# Mutational analysis of a nanobody designed against ModA

The target is the molybdate-binding protein ModA from Rhodobacter capsulatus.

Target sequence: GEVIAAVAANFTEPAKEIGALFTEKTGHTVTYAFGPSGQFYTQITQGAPFEVFLSADASRPKKAVEEGYAVPGSDFTYAVGKLVLWSADPARVDDKGAVLKTDLEHVAIADPKSAPYGAAAIEVMQKLGVYETLEPKLVTGKSISQAYEFAATGNAPVGFVAYSQVIGKEGGSSWMVPQDLYKPIKQDAVLLKTGAEDAAAKAYLDFLKTPEALEIIRKYGYVTE

Starting nanobody, numbered sequentially along the chain: EVQLVESGGGLVQPGGSLRLSCAASGFTIRDSYFIGWVRRAPGKGEELVAYIDPYKGKTWYADSVKGRFTISADISKNTAYLQMNSLRVEDTAVYYCARRDRPRRGRPSRLYWGQGTLVTVSS

Here is the predicted structure of the unmutated complex.
């Protein structure tokens, strides 16, 4: 069988690895759409063809169930994400994020309206008392993938990105943002009504709960419940 | 019998353009739930690039191609198109046209694939 999955951009690399293992073990194939969770939610309400939705938040899968776009009882937390402040420059970000209190030209974030990692970045800057100073200097990507690209290409000296995007990469510098500065980024998955009778879609969501899939998720720096 | 035949792939330099075509037969594309493009490259898996609902006219684009690619459908020619501008080396892939029929009562809709057309972006 075949499943079309809408997947939050932060989960791009783990999803590809999990999908390859899923296909190997089951013979089902997965076609991924990667992007910001808010954009997927809007498309889902407009009849988009996605069968499963792996969001970067818990609220959109829950709302999809409540509003009749998803199968009741099918939502669950597949990962808890971590936010980092990152720079491609290996000397720019220390282990306390002190650069945020300097005269930065730009700070990259994902769009807080559609990307939960972007909303988390705003929350962090507000907690640190730097948001008012940094707000006019924000460079906003449409997704966490674009935010990462702005920081990686030098369009911004630093960016708030997902830990999963930078774990295991050589070079650069980062600050693992302390959890007490932002609400946990609970990432929930849900079976959409378009996938309700697709055995491959159900199998994919079940596979995310297996020890093999959870090990991949943890390898990319997520917490699993 | 539903058939999707892709054409328009080839070798192009970074920054160049190509237009892919997906000629459909065995169904009228206006009746599709969606027609889209999926690309496959070694080590990168299958990625949905764009889709169009030919009846409603709604489109979606992956973040990796938004602003550079445009999907369209010509009902009179029963053909969908992907205009690819500002091509990058990372766009190198086999591009497949994919079609999902409209859901029917008591039956899950099926995903149909073409044979693919190779796009190589290289200096």
């Amino acid at each position: 069988g075949e499943v079309i999955a809408a997947v939050a951009a932060n989960f791009t690399e783990p999803a590809k690895e999990i999908g390859a293992l899923f296909t190997e073990k089951t013979g089902h194939t997965v076609t991924y759409a990667f992007g910001p969770s808010g954009q997927f939610y809007t498309q889902i309400t407009q009849g988009a063809p996605f069968e499963v939705f792996l969001s970067a938040d818990a609220s959109r899968p829950k709302k999809a169930v409540e509003e009749g776009y998803a199968v009741p009882g099918s939502d669950f937390t597949y990962a808890v994400g971590k936010l980092v402040l990152w720079s491609a420059d290996p000397a720019r970000v220390d282990d306390k994020g002190a650069v945020l209190k300097t005269d930065l030209e730009h700070v990259a974030i994902a769009d807080p309206k559609s990307a939960p990692y972007g909303a988390a970045a705003i929350e962090v800057m507000q907690k640190l008392g730097v948001y008012e100073t940094l707000e006019p200097k924000l460079v906003t990507g449409k997704s966490i993938s674009q935010a990462y690209e702005f920081a990686a290409t030098g369009n911004a000296p630093v960016g708030f990105v997902a830990y999963s995007q930078v774990i295991g990469k050589e070079g650069g510098s980062s600050w693992m943002v302390p959890q007490d500065l932002y609400k946990p980024i609970k990432q929930d998955a849900v079976l959409l009504k378009t996938g309700a009778e697709d055995a491959a879609a159900k199998a994919y969501l079940d596979f995310l709960k297996t020890p093999e899939a959870l090990e991949i998720i943890r390898k990319y720096g997520y917490v699993t419940e | 019998e539903v058939q999707l035949v892709e054409s328009g792939g080839g070798l192009v330099q970074p920054g160049g353009s190509l237009r892919l075509s997906c000629a459909a037969s065995g169904f009228t594309i206006r009746d599709s739930y969606f027609i889209g493009w999926v690309r496959r490259a070694p080590g990168k898996g299958e990625e949905l690039v764009a889709y169009i609902d030919p009846y409603k006219g709604k489109t979606w684009y992956a973040d990796s191609v938004k602003g550079r690619f445009t999907i369209s459908a010509d009902i009179s020619k029963n053909t969908a198109y992907l205009q690819m501008n500002s091509l990058r080396v990372e766009d190198t892939a086999v591009y497949y046209c994919a079609r999902r029929d409209r859901p029917r009562r008591g039956r899950p809709s099926r995903l149909y694939w073409g044979q693919g057309t190779l796009v190589t972006v290289s200096s």

All structures and effects on binding described here are computed predictions, not measurements.

## Design 1: R30L/K58I/D101E/P103R

R30L/K58I/D101E/P103R is predicted to boost binding slightly over the starting nanobody and becomes the baseline. In CDR3, P103 has no stable contact, whereas R103 forms a salt bridge with target E51 and a hydrogen bond to the backbone of target T194. In CDR2, K58 rests against target Q46, while I58 only grazes target Q43 and Q46. Positions 30 and 101 make no lasting contact before or after. The new charge pair may explain the gain, but no mutation is tested alone.

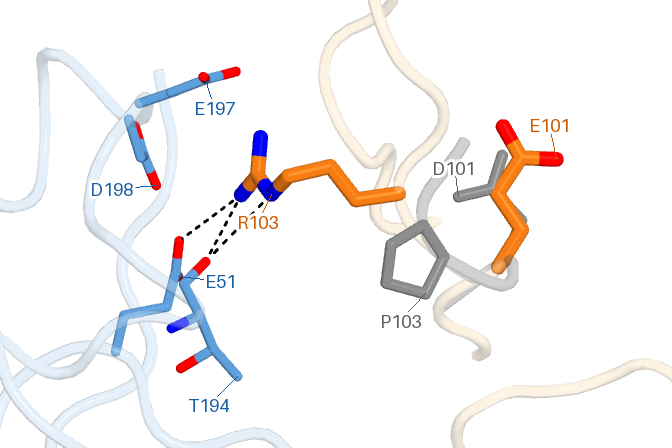
P103R and D101E, with old side chains in gray, new ones in orange and target E51, T194, E197 and D198 in blue. Each close-up shows one of several predicted models, with close polar atoms joined by dashes; the discussion ignores those that don't recur across predictions.

## Design 2: F34I/Y51V/T59R/R103H

With F34I/Y51V/T59R/R103H, the nanobody is far less likely to bind, by the model, and the baseline stands. In the baseline, F34 lies against target I4 and P49, Y51 contacts target A48 and P49, both Y51 and the T59 backbone hydrogen-bond to target Q43, and R103 pairs with target E51. The mutant cannot be placed reliably, so its contacts are unknown. Removing two aromatic rings around target P49 is a plausible cause, although the four effects cannot be separated.

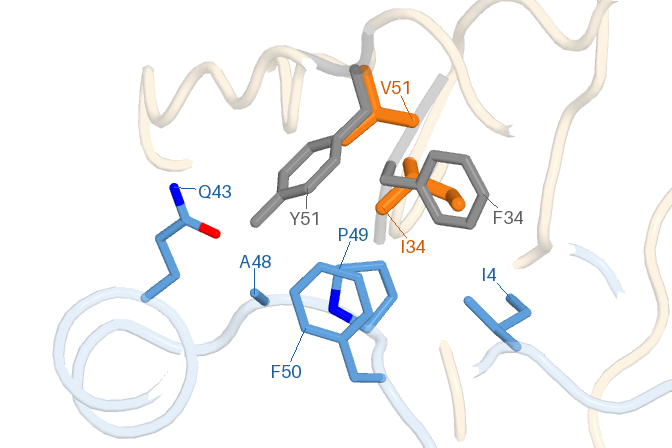
Y51V and F34I, shown with target I4, Q43, A48, P49 and F50.

## Design 3: R100K

R100K leaves predicted binding about the same and is not adopted here. Lysine keeps this CDR3 position's salt bridge with target E51 but loses arginine's contact with target I4. Elsewhere, binder D63 and R103 gain salt bridges with target K142 and E197, while binder E46 and D63 lose hydrogen bonds. Either positive side chain appears able to pair with the target glutamate.

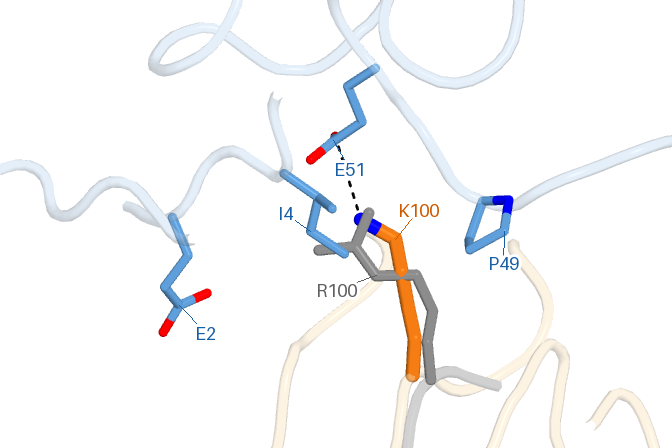
R100K, shown with target E2, I4, P49 and E51.

## Design 4: T28S

T28S is computed to be neutral, and the baseline is unchanged. Neither threonine nor serine at this CDR1 position holds a contact with ModA, which fits the indifference to a lost methyl group. Binder K66 and W113 gain packing against target K142 and E2, without evident benefit.

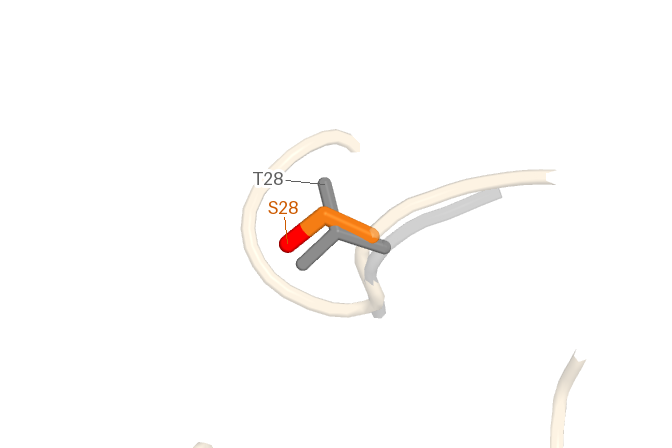
T28S, with no target residue near enough to be drawn.

## Design 5: P108S

The modelled interaction gets stronger with P108S, which joins the baseline. Neither residue at this CDR3 position engages the target consistently, so direct contacts do not explain the gain. Replacing proline may let the loop adopt a more suitable backbone shape.

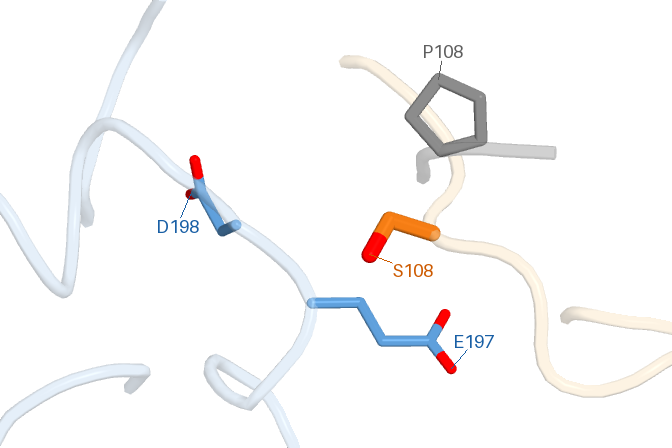
P108S, shown with target E197 and D198.

## Design 6: Y33E

Y33E is predicted to diminish binding and is discarded. Y33, in CDR1, hydrogen-bonds to the backbone of target G47 and A48 and lies against target P49. Glutamate keeps only a marginal contact with that proline, and the hydrogen bond from the binder's T59 backbone to target Q43 also disappears. This uncharged stretch of target loop seems to suit tyrosine, which offers both a flat packing surface and a hydroxyl donor. A carboxylate provides neither.

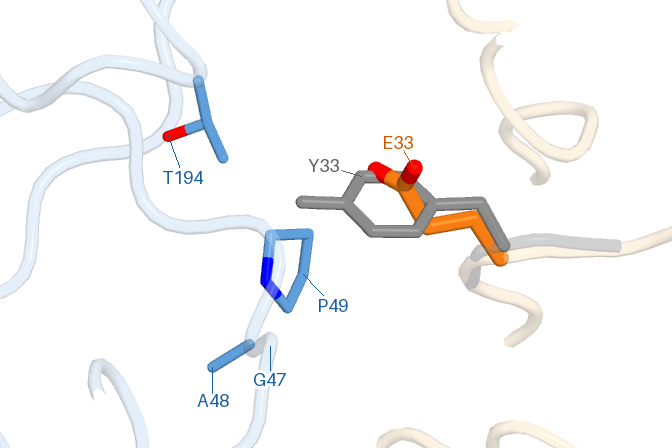
Y33E, shown with target G47, A48, P49 and T194.

## Design 7: Y51L

Predicted binding is much weaker with Y51L, so the baseline keeps tyrosine. Y51, in CDR2, spans two parts of the target, hydrogen-bonding to Q43 in a helix while covering A48, P49 and F50 in the following loop. The mutant yields no dependable binding arrangement. Leucine is hydrophobic but shorter and has no ring or hydroxyl, which suggests that nonpolar character alone is insufficient here.

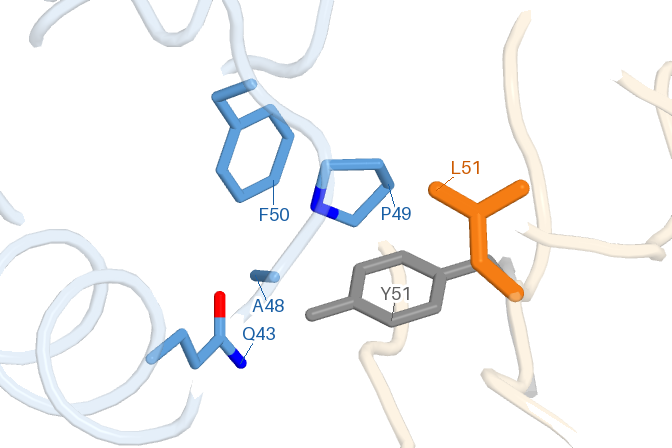
Y51L, shown with target Q43, A48, P49 and F50.

## Design 8: K56L/I58T/R100K/S108R

K56L/I58T/R100K/S108R is computed to be highly unfavorable and is not carried forward. Unlike S108, R108 engages the target, forming salt bridges with E51 and D198 and a hydrogen bond to the E2 backbone. Binder K100 retains the pairing with target E51. In CDR2, L56 brushes target Q46 as lysine does, but T58 loses the packing that isoleucine makes there. Binder Y51 also loses contact with target A48, and binder T59 its bond to target Q43. The CDR2 changes may outweigh the added salt bridges, although no single mutation can be blamed.

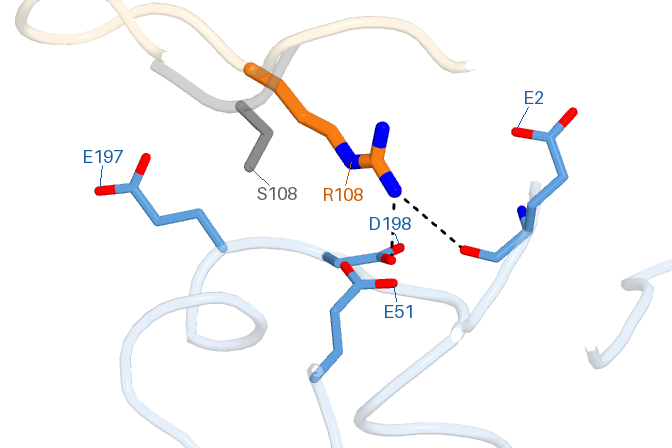
S108R, shown with target E2, E51, E197 and D198.

## Design 9: Y33L/K56L/R100K/S108R

The modelled interaction gets much weaker with Y33L/K56L/R100K/S108R, and the baseline is retained. R108 again pairs with target E51 and D198, but L33, L56 and K100 make no stable contacts. The design thus gives up Y33's hold on target G47, A48 and P49, as well as the salt bridge from position 100. Binder Y51 and I58 also lose packing. Extra charge pairs apparently do not compensate for a looser fit around the target loop, though the individual costs are unresolved.

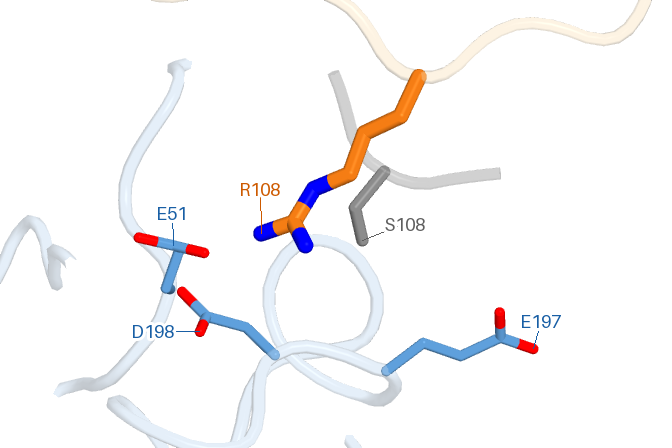
S108R, shown with target E51, E197 and D198.

## Design 10: K56Y

By the model, K56Y makes the nanobody far less likely to bind, and it is rejected. K56, in CDR2, has only a glancing contact with target Q46, yet the tyrosine mutant has no reliably predicted position on ModA. So slight a contact does not account for so large a loss.

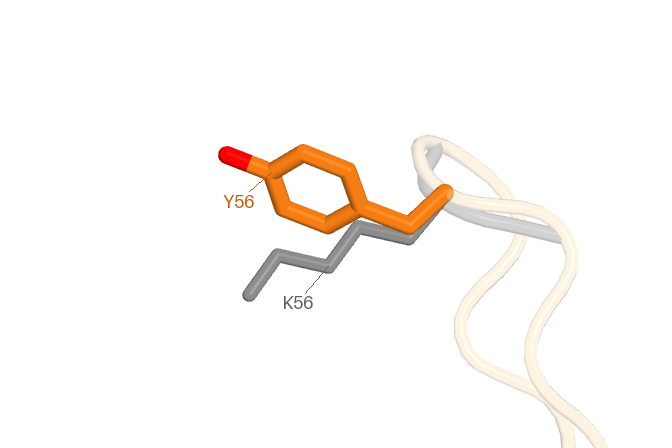
K56Y, with the old binder superimposed on the new pose and no target residue near enough to be drawn.

## Design 11: Y51V

Y51V is predicted to diminish binding sharply and is not kept. Valine still meets target P49 but lacks tyrosine's hydrogen bond to target Q43 and its contacts with target A48 and F50. Backbone hydrogen bonds from binder E46, T59 and D63 to target Y32, Q43 and F34 are lost too. Together with Y51L, this suggests that tyrosine's reach and hydroxyl help seat the wider interface. This mutation could also suffice to explain design 2.

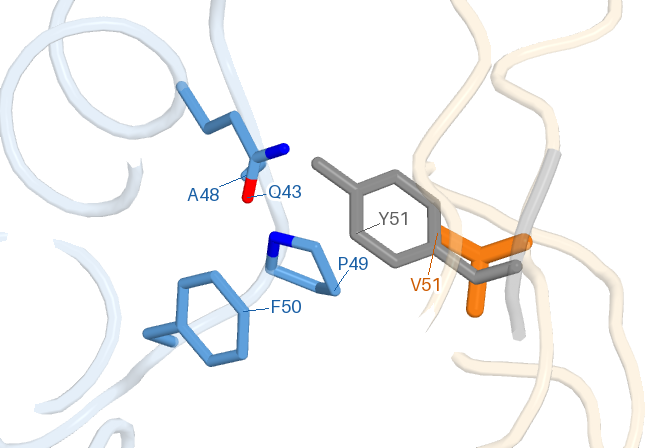
Y51V, shown with target Q43, A48, P49 and F50.

## Design 12: K56E

With K56E, predicted binding is much weaker, and lysine stays. The faint contact with target Q46 disappears, binder Y51 loses its bond to target Q43 and its contact with target F50, and binder L48 separates from target A33. Since neutral tyrosine also fares poorly, charge reversal cannot be the whole explanation. Lysine may support the placement of CDR2 indirectly, through its positive charge or flexible shape.

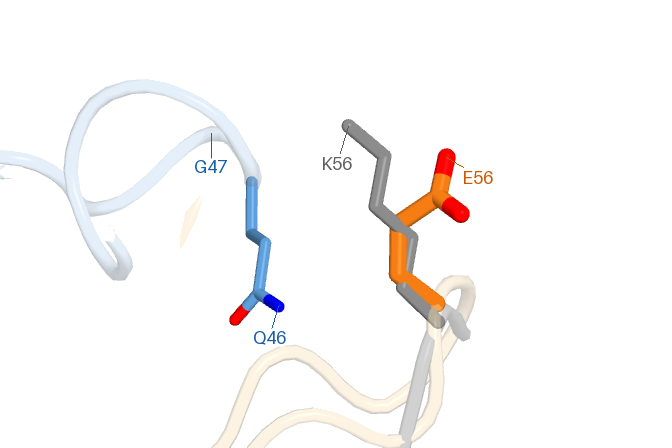
K56E, shown with target Q46 and G47.

## Design 13: R100K

R100K, now made alone on the baseline containing S108, is computed to be slightly favorable and is carried forward. Arginine and lysine both form a salt bridge with target E51, so the contacts offer no reason for the gain. Given the neutral result in design 3, any preference for lysine appears small and may depend on the surrounding loop.

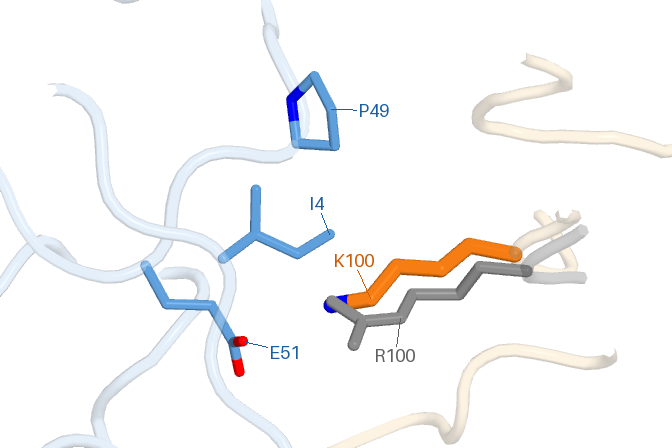
R100K, shown with target I4, P49 and E51.

## Design 14: Y33L/R103P/R105E/S108P

Predicted binding is probably weaker with Y33L/R103P/R105E/S108P, and the baseline stands. L33 only skims target G47, losing tyrosine's hydrogen bonds to the target backbone and its contact with target P49. R103 has no persistent contact in this baseline, nor do P103, R105 or E105. P108 loses serine's light contact with target E197 and reverses an earlier favorable mutation. The single mutations at positions 33 and 108 make both plausible contributors, but this design isolates neither.

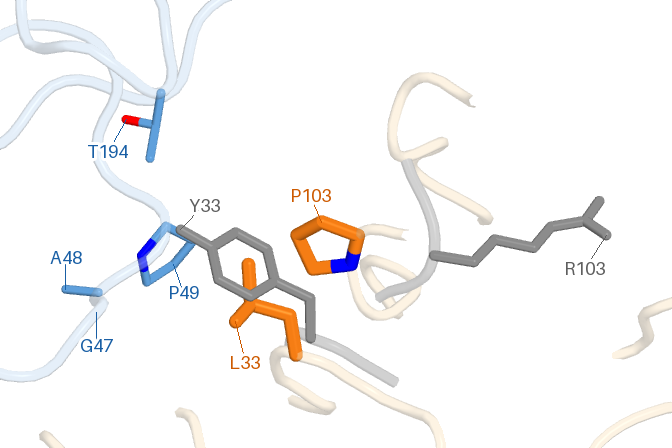
Y33L and R103P, shown with target G47, A48, P49 and T194.

## Design 15: G106R

The modelled interaction is essentially unchanged by G106R, which is not adopted. Like glycine, arginine at this CDR3 position only grazes target E197, forming no salt bridge despite the opposite charges. Binder K100, R107 and S108 gain hydrogen bonds, while binder Y33 loses its packing against target P49. These shifts may offset one another.

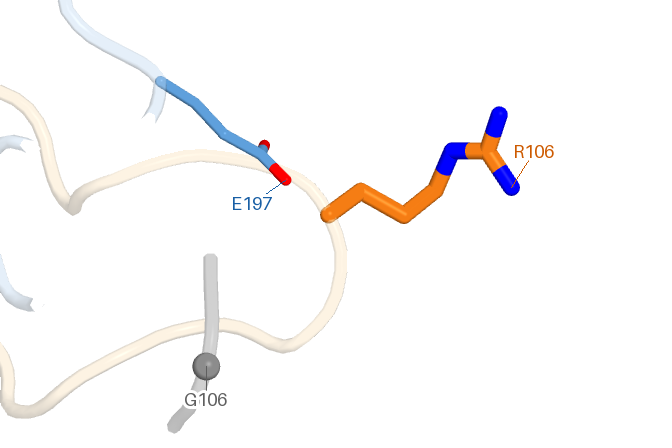
G106R, shown with target E197 and the old binder superimposed on the new pose.

## Design 16: Y55E

Y55E is predicted to boost binding and enters the baseline. Neither tyrosine nor glutamate at this CDR2 position maintains contact with ModA, so the contacts leave the gain unexplained. An indirect effect on loop shape or electrostatics is possible. The contrast with neighboring K56E indicates that the benefit of glutamate depends on its position.

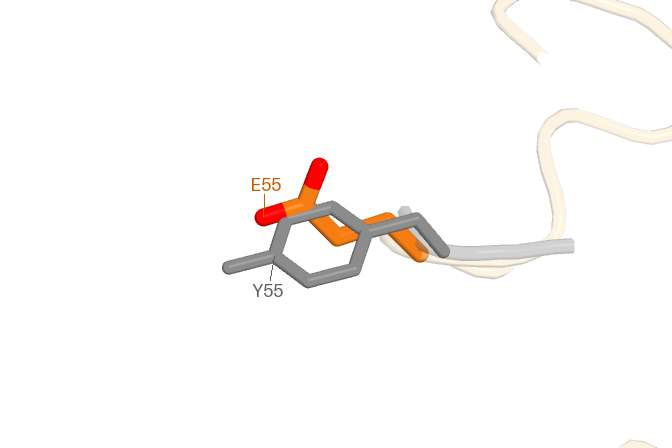
Y55E, with no target residue near enough to be drawn.

## Final design: R30L/Y55E/K58I/R100K/D101E/P103R/P108S

Design 16 is the best overall, with a confidently modelled interface and much stronger predicted binding than the starting nanobody.

Final sequence: EVQLVESGGGLVQPGGSLRLSCAASGFTILDSYFIGWVRRAPGKGEELVAYIDPEKGITWYADSVKGRFTISADISKNTAYLQMNSLRVEDTAVYYCARKERRRRGRSSRLYWGQGTLVTVSS

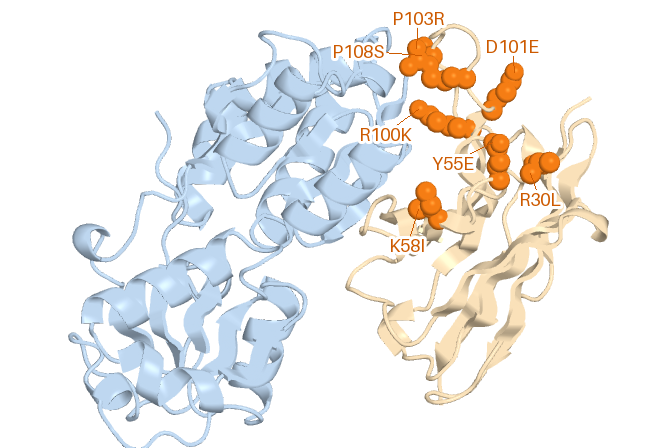
The whole final complex, with the target in pale blue, the binder in pale orange and side chains that differ from the start as orange spheres.

## What the predictions favor against ModA

The predictions favor aromatic side chains around the target's G47–F50 loop and the helix bearing Q43. The clearest cases are binder Y33 and Y51, each combining ring packing with hydrogen bonding. Binder F34 adds contact with target P49, binder W60 with target A33, F40 and Q43, and binder I58 with target Q46.

The framework carries much of the remaining interface, although no mutation tests it. Binder E46, L48 and D63 form backbone hydrogen bonds with the target strand at Y32 and F34. The polar groups of binder E46, D63, K66 and W113 bond to target T31, S143, Q39 and E2, respectively.

At the periphery, the model prefers lysine at binder position 56, glutamate over tyrosine at 55, and serine over proline at 108. Positive residues at 100 and 103 can pair with target E51, but neither pairing persists in the final interface. The predictions argue against aliphatic residues at binder position 51, glutamate and probably leucine at 33, replacing K56, and accepting extra CDR3 salt bridges at the expense of CDR1 and CDR2 contacts.